The target is a DUF3887 domain-containing protein from Myroides, possibly a single domain of it, and the binder is a nanobody.

Target sequence: MRKIFTILLMALAFVACKDTKQSKSLGDQRAGESVIGYYYSFVMSQQFDSIANYVDDDSFTDQQVADLLKVIKERKDSLGTVQSFKMTDWKLTEQNKKEKTKDFYFDYEVTYANKTTKERVFLERDGKELKISKIEFDVQ

Starting nanobody, numbered sequentially along the chain: EVKLVESGGGLVQPGGSLRLSCAASGSVSYILFVGWYRQTPGKQRDLVADIFEDGETIYGDSVKGRFTISRDNTKNTVYLQMNSLKPEDTAVYYCYGHYLGGGNYWGQGTQVTVSS

Modelled complex:
Amino acid sequence: MRKIFTILLMALAFVACKDTKQSKSLGDQRAGESVIGYYYSFVMSQQFDSIANYVDDDSFTDQQVADLLKVIKERKDSLGTVQSFKMTDWKLTEQNKKEKTKDFYFDYEVTYANKTTKERVFLERDGKELKISKIEFDVQ
Amino acid sequence: EVKLVESGGGLVQPGGSLRLSCAASGSVSYILFVGWYRQTPGKQRDLVADIFEDGETIYGDSVKGRFTISRDNTKNTVYLQMNSLKPEDTAVYYCYGHYLGGGNYWGQGTQVTVSS
Repeated sequence: MRKIFTILLMALAFVACKDTKQSKSLGDQRAGESVIGYYYSFVMSQQFDSIANYVDDDSFTDQQVADLLKVIKERKDSLGTVQSFKMTDWKLTEQNKKEKTKDFYFDYEVTYANKTTKERVFLERDGKELKISKIEFDVQ
Repeated sequence: EVKLVESGGGLVQPGGSLRLSCAASGSVSYILFVGWYRQTPGKQRDLVADIFEDGETIYGDSVKGRFTISRDNTKNTVYLQMNSLKPEDTAVYYCYGHYLGGGNYWGQGTQVTVSS
């Protein structure tokens, strides 16, 4: 009687852990922070043209990419270089299992030479690729 | 908690070489990337090089072709090979680690001085 309950409890715990969004969420978190890590590394090294490789083609026209890069350059000119960045929160905002797409945002505390501020980086996963779909600067 | 310890700094003549090491210890969890930054007094901290978990590297423009970052994951150690050193490379060099979940760790810094 007691041995059967112990086995069932362990089985339920394994099913709950396996069936939770933890494993999917952890993989998405790792992929998202990695893409954004590349983004900030290119910002910090002032290799702005390389950022275009990490933005979503469906979310950005060529002009919108150019406008984003202009904003990033202007922020470097006014706030100084990015000195550090730290992920503070992230969320899955939308999932379409039929289209196999996911939308996320990741919040970062970003320390420029002259200012520390919050930036929200939006990502879209389309199959195996995770790309930046929007960036909000100076988030409250 | 992770601790980063740099070594290999020192005084070298222009055109010389140095190899910096950054050893990580403690609760080393998922490393997204590790890199090197440098700072001279009164200036902003500049990216020298990053190496990502997939092996991709990013270099600052002023060091491309002269510096090489590499990683030995079995030793939790990152190296910076610095060749063709110039007086402008004089700085304190910091190891920096960025970890899954927003963990960021800095080493204590090691002085590199390039002077004739």

The site spans a helix and neighbouring strands and loops. Along the target's helix, charged Arg30 and Glu33 lead on to Gly37, Tyr38, Ser41, Phe42 and Met44, while a strand presents Gln83, Ser84 and Phe85. The nanobody meets this surface with all three CDRs and part of its framework. Every structure and outcome here is computed, with nothing measured in a laboratory.

## Mutant 1: three positions in CDR2

The Phe52Ile + Ile58Asp + Tyr59Gly mutant should bind far less avidly than the running best, here the starting design. Originally, Phe52 rests against target Gly37 and Tyr38, Ile58 against target Tyr38 and Phe42, and the Tyr59 backbone hydrogen-bonds to target Gln47. The mutant has no reliable pose. Lost nonpolar packing is a plausible cause, though the three mutations cannot be separated here.

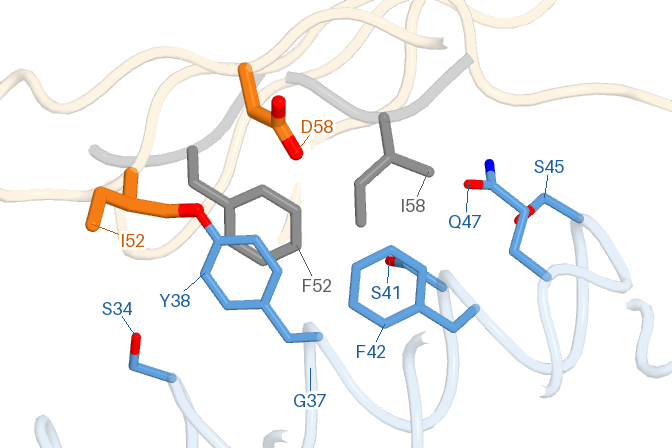
Phe52Ile and Ile58Asp near target Gly37, Tyr38 and Phe42, with old side chains gray, new ones orange and target residues blue. In every panel, a dashed line is a polar contact in that particular model; the text goes by what most predictions agree on, which may be fewer bonds.

## Mutant 2: lysine at 100

For the Leu100Lys variant, we'd expect much weaker binding than the running best's. In CDR3, Leu100 packs against target Gln29 and Arg30, whereas lysine touches only Arg30. The salt bridge from binder Glu53 to that arginine also disappears, suggesting that a nearby positive charge is unwelcome.

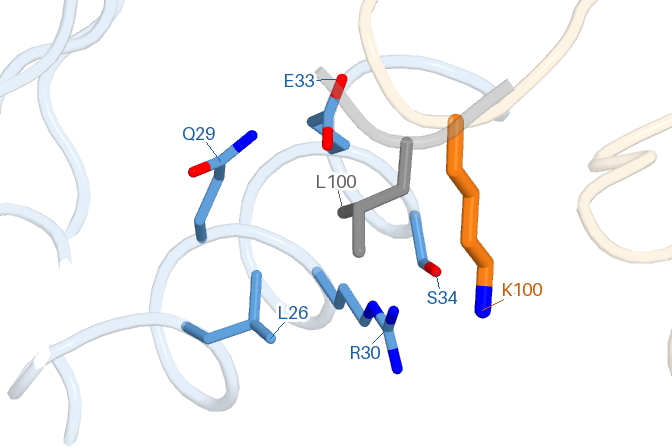
Leu100Lys with target Gln29, Arg30 and Glu33.

## Mutant 3: leucine at 53

After Glu53Leu, the binder is predicted to show a large loss in affinity. This CDR2 glutamate forms a salt bridge with target Arg30, which leucine only grazes. The charge pairing appears to be what the position contributes.

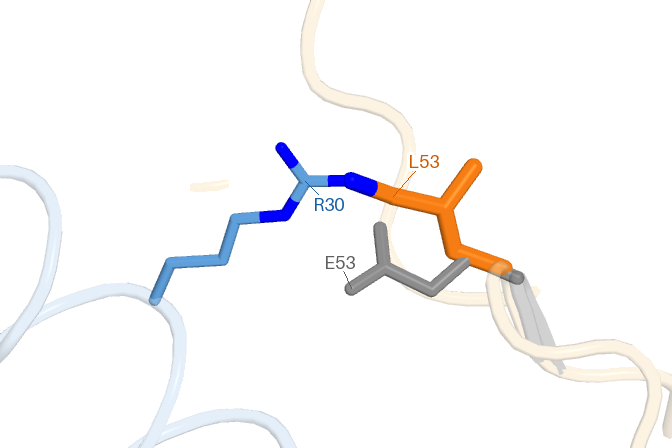
Glu53Leu with target Arg30.

## Mutant 4: arginine at 33

Phe33Arg brings a predicted loss of affinity. In CDR1, Phe33 lies against target Gly37 and Phe85. Arginine keeps the Phe85 contact and hydrogen-bonds to target Ser41, but leaves Gly37. The new bond probably cannot repay the cost of putting a charge where a nonpolar ring sat.

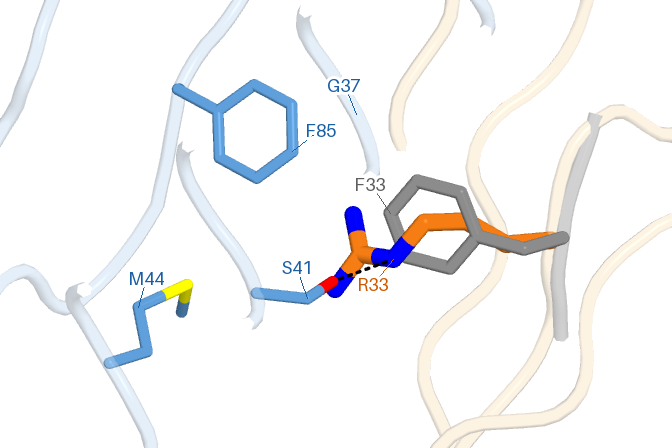
Phe33Arg with target Gly37, Ser41 and Phe85.

## Mutant 5: isoleucine at 52

Modelled binding with Phe52Ile alone worsens sharply, and again no dependable pose emerges. This mutation is therefore enough to produce a setback like the first mutant's. Target Gly37, lacking a side chain, leaves a flat patch beside Tyr38 that a ring may cover better than branched isoleucine.

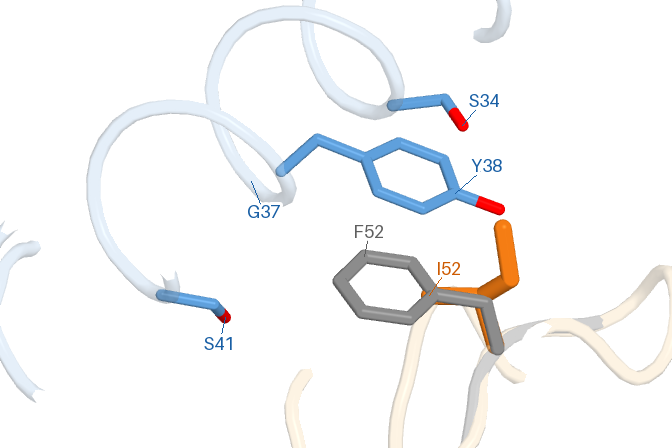
Phe52Ile, with the variant laid onto the earlier design's pose, beside target Gly37 and Tyr38.

## Mutant 6: glutamine at 52

The sequence containing Phe52Gln is predicted to bind more loosely than the running best. Glutamine still meets target Tyr38 but not Gly37, and the backbone of binder Gly102 loses its hydrogen bond to target Glu33. A slim polar chain seems to replace only part of the ring's surface.

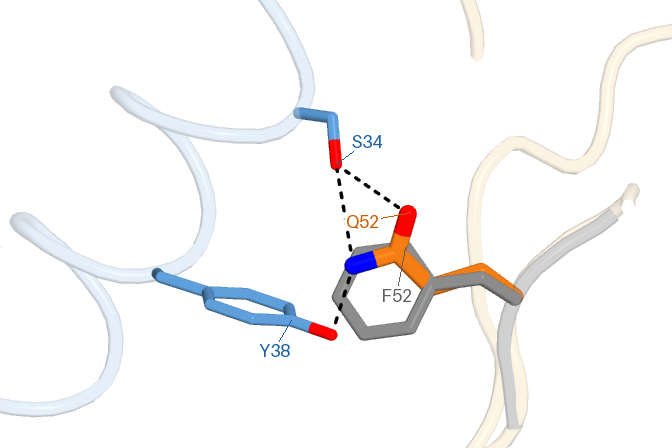
Phe52Gln, with the old binder laid onto the new pose, beside target Ser34 and Tyr38.

## Mutant 7: methionine at 52

The Phe52Met mutant should bind far less avidly than the running best. Methionine likewise keeps target Tyr38 and gives up Gly37, so hydrophobicity alone appears insufficient. The contacts do not explain why it fares worse than glutamine.

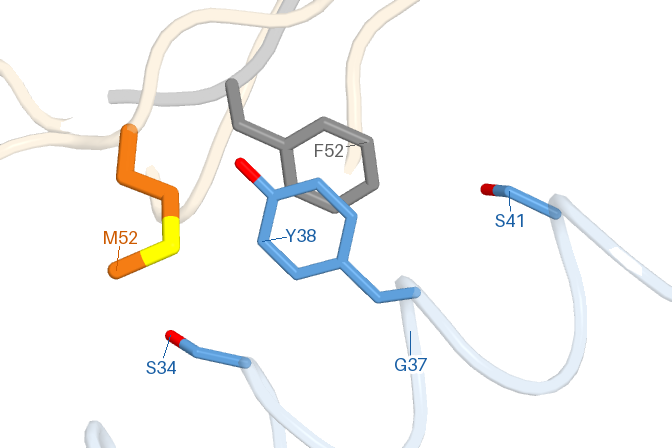
Phe52Met with target Gly37, Tyr38 and Ser41.

## Mutant 8: CDR1 and CDR3 together

For the Tyr30Asp + Leu32Val + Leu100Phe variant, we'd expect stronger binding, and it becomes the running best. Where binder Tyr30 scarcely reaches target Arg30, aspartate packs against it and forms a salt bridge. Val32 retains leucine's contact with target Glu33, and Phe100 lies on target Arg30 and Glu33 instead of Gln29 and Arg30. The added charge pair is an attractive explanation, but no mutation here is tested alone.

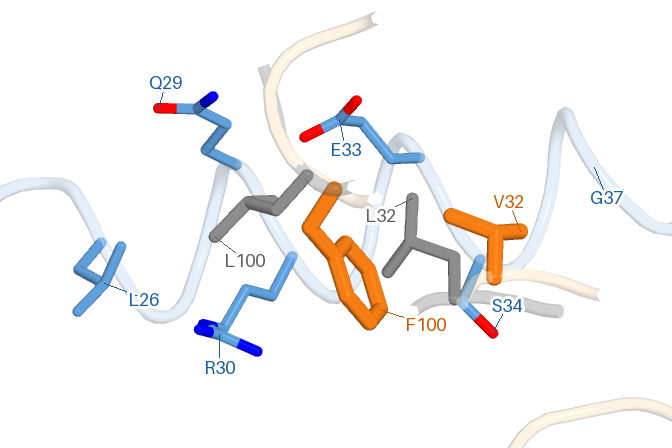
Leu100Phe and Leu32Val with target Gln29, Arg30 and Glu33.

## Mutant 9: tryptophan at 52

After Phe52Trp, the binder is expected to show roughly the affinity of the running best. Phenylalanine now touches target Gly37, Tyr38 and Ser41, and tryptophan covers the same residues. Set beside isoleucine, glutamine and methionine, this points to a need for a flat aromatic face. The larger ring offers no evident advantage, and Phe52 stays.

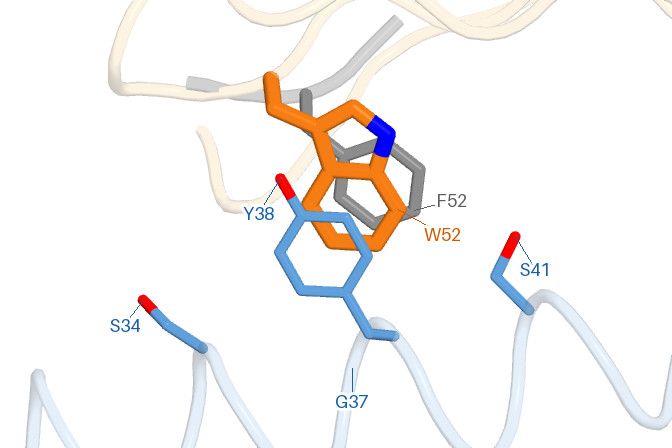
Phe52Trp with target Gly37, Tyr38 and Ser41.

## Mutant 10: phenylalanine at 96

Tyr96Phe gives a predicted gain in affinity and is carried forward. This CDR3 tyrosine leans on target Ser84, whereas phenylalanine packs against target Met44 and Phe85. Removing the hydroxyl probably lets the ring settle among these nonpolar neighbours. Binder Asn104 also gains packing on the target strand, although binder Gln44 loses its hydrogen bonds to target Thr81.

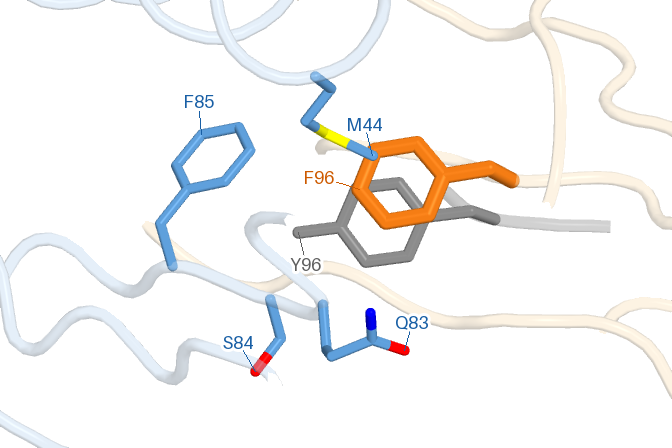
Tyr96Phe with target Met44, Ser84 and Phe85.

## Mutant 11: valine at 98

Predicted binding with His98Val holds about level. Both side chains touch target Phe85 from CDR3, suggesting that this contact needs neither histidine's ring nor its polarity. His98 is retained.

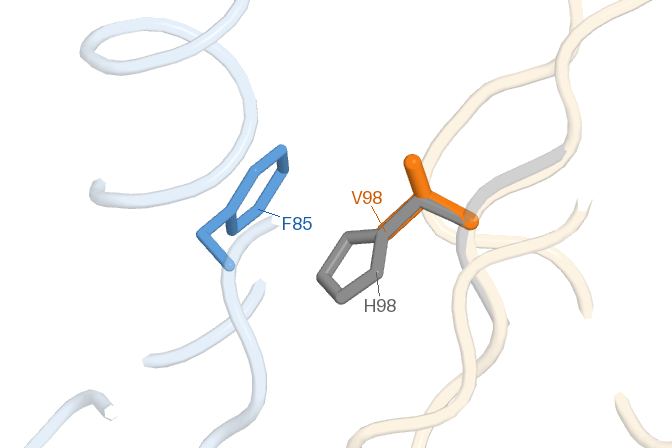
His98Val with target Phe85.

## Mutant 12: positions 33, 96 and 100

The sequence containing Phe33Tyr + Phe96Leu + Phe100Asn is predicted to bind far more loosely. In the running best, Phe33 covers target Gly37, Ser41 and Phe85, Phe96 meets target Met44 and Phe85, and Phe100 lies on target Arg30 and Glu33. The mutant yields no trustworthy pose. An added hydroxyl and a lost ring around target Phe85 could both matter, but the blame cannot be divided.

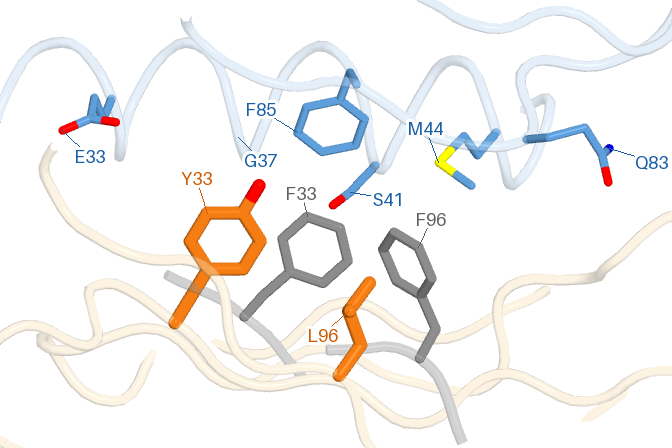
Phe33Tyr and Phe96Leu with target Gly37, Ser41, Met44 and Phe85.

## Mutant 13: another set at 33, 96 and 100

The Phe33Leu + Phe96Val + Phe100Gln mutant should bind far less avidly than the running best. The pose shifts: Leu33 and Gln100 make no consistent target contact, and Val96 meets target Tyr38 instead of Met44 and Phe85. Binder Asn104 and Trp106 lose packing too. Together, the smaller side chains seem unable to hold the original arrangement.

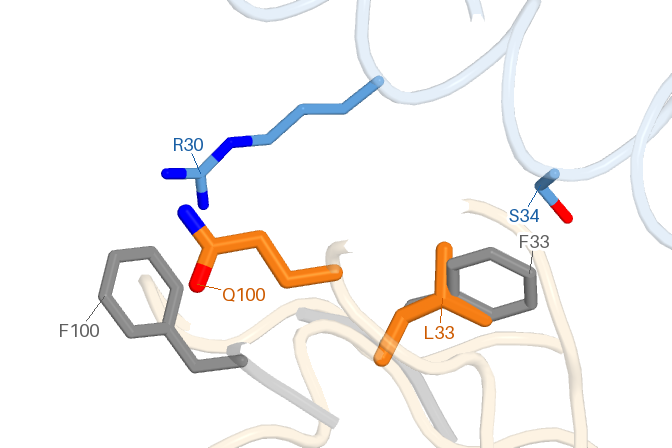
Phe33Leu and Phe100Gln, with the old binder laid onto the new pose, beside target Arg30 and Ser34.

## Mutant 14: serine at 104

For the Asn104Ser variant, we'd expect stronger binding, and it becomes the running best. In CDR3, Asn104 packs on target Ser84 and Phe85 and hydrogen-bonds to the Phe85 backbone. Serine gives up the Phe85 packing, keeps the rest and adds a backbone-to-backbone hydrogen bond with that residue. Its smaller size may let the two main chains approach more closely.

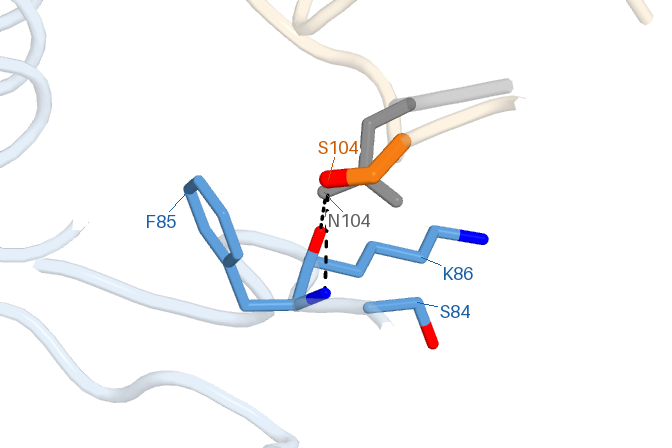
Asn104Ser with target Ser84, Phe85 and Lys86.

## Mutant 15: glutamine at 100

After Phe100Gln, the binder is expected to show about the same affinity as the running best. Glutamine lies against target Arg30 and Glu33 just as phenylalanine does, so a ring seems optional here. This hints that the thirteenth mutant suffers mainly from its mutations at 33 and 96, although the background differs at 104. Phe100 stays.

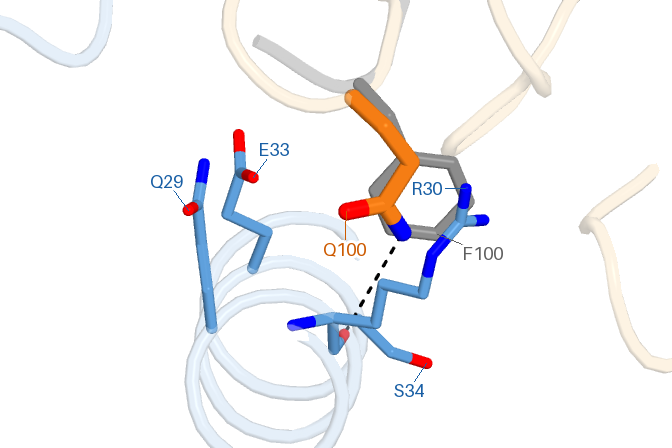
Phe100Gln with target Arg30 and Glu33.

## The resulting design

The best design overall carries Tyr30Asp + Leu32Val + Tyr96Phe + Leu100Phe + Asn104Ser. It has a confidently modelled interface and is predicted to bind far better than the starting nanobody.

Final sequence: EVKLVESGGGLVQPGGSLRLSCAASGSVSDIVFVGWYRQTPGKQRDLVADIFEDGETIYGDSVKGRFTISRDNTKNTVYLQMNSLKPEDTAVYYCFGHYFGGGSYWGQGTQVTVSS

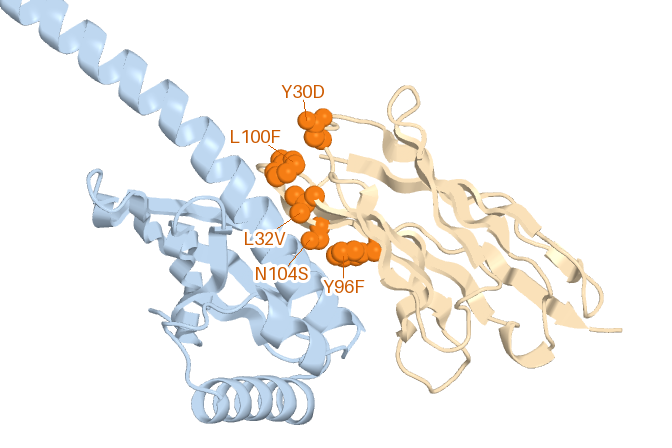
The final complex, with the target pale blue, the binder pale orange and side chains that differ from the start as orange spheres.

## What the target asks of a binder

The predictions favor an aromatic core. Binder position 52 needs phenylalanine or tryptophan against target Tyr38 and Ser41, while phenylalanines at binder positions 33 and 96 cover the patch formed by target Gly37, Met44 and Phe85.

Beside this core, they favor negative charge facing target Arg30, supplied by binder Glu53 and probably reinforced by Asp30. At binder position 104, serine is preferred to asparagine for pairing with the backbone of target Phe85. Binder position 98 accepts histidine or valine, and position 100 phenylalanine or glutamine.

The predictions argue against isoleucine, methionine or glutamine at binder position 52, trading Glu53 for leucine, placing a positive charge at 33 or 100, and replacing the phenylalanines at 33, 96 and 100 all at once.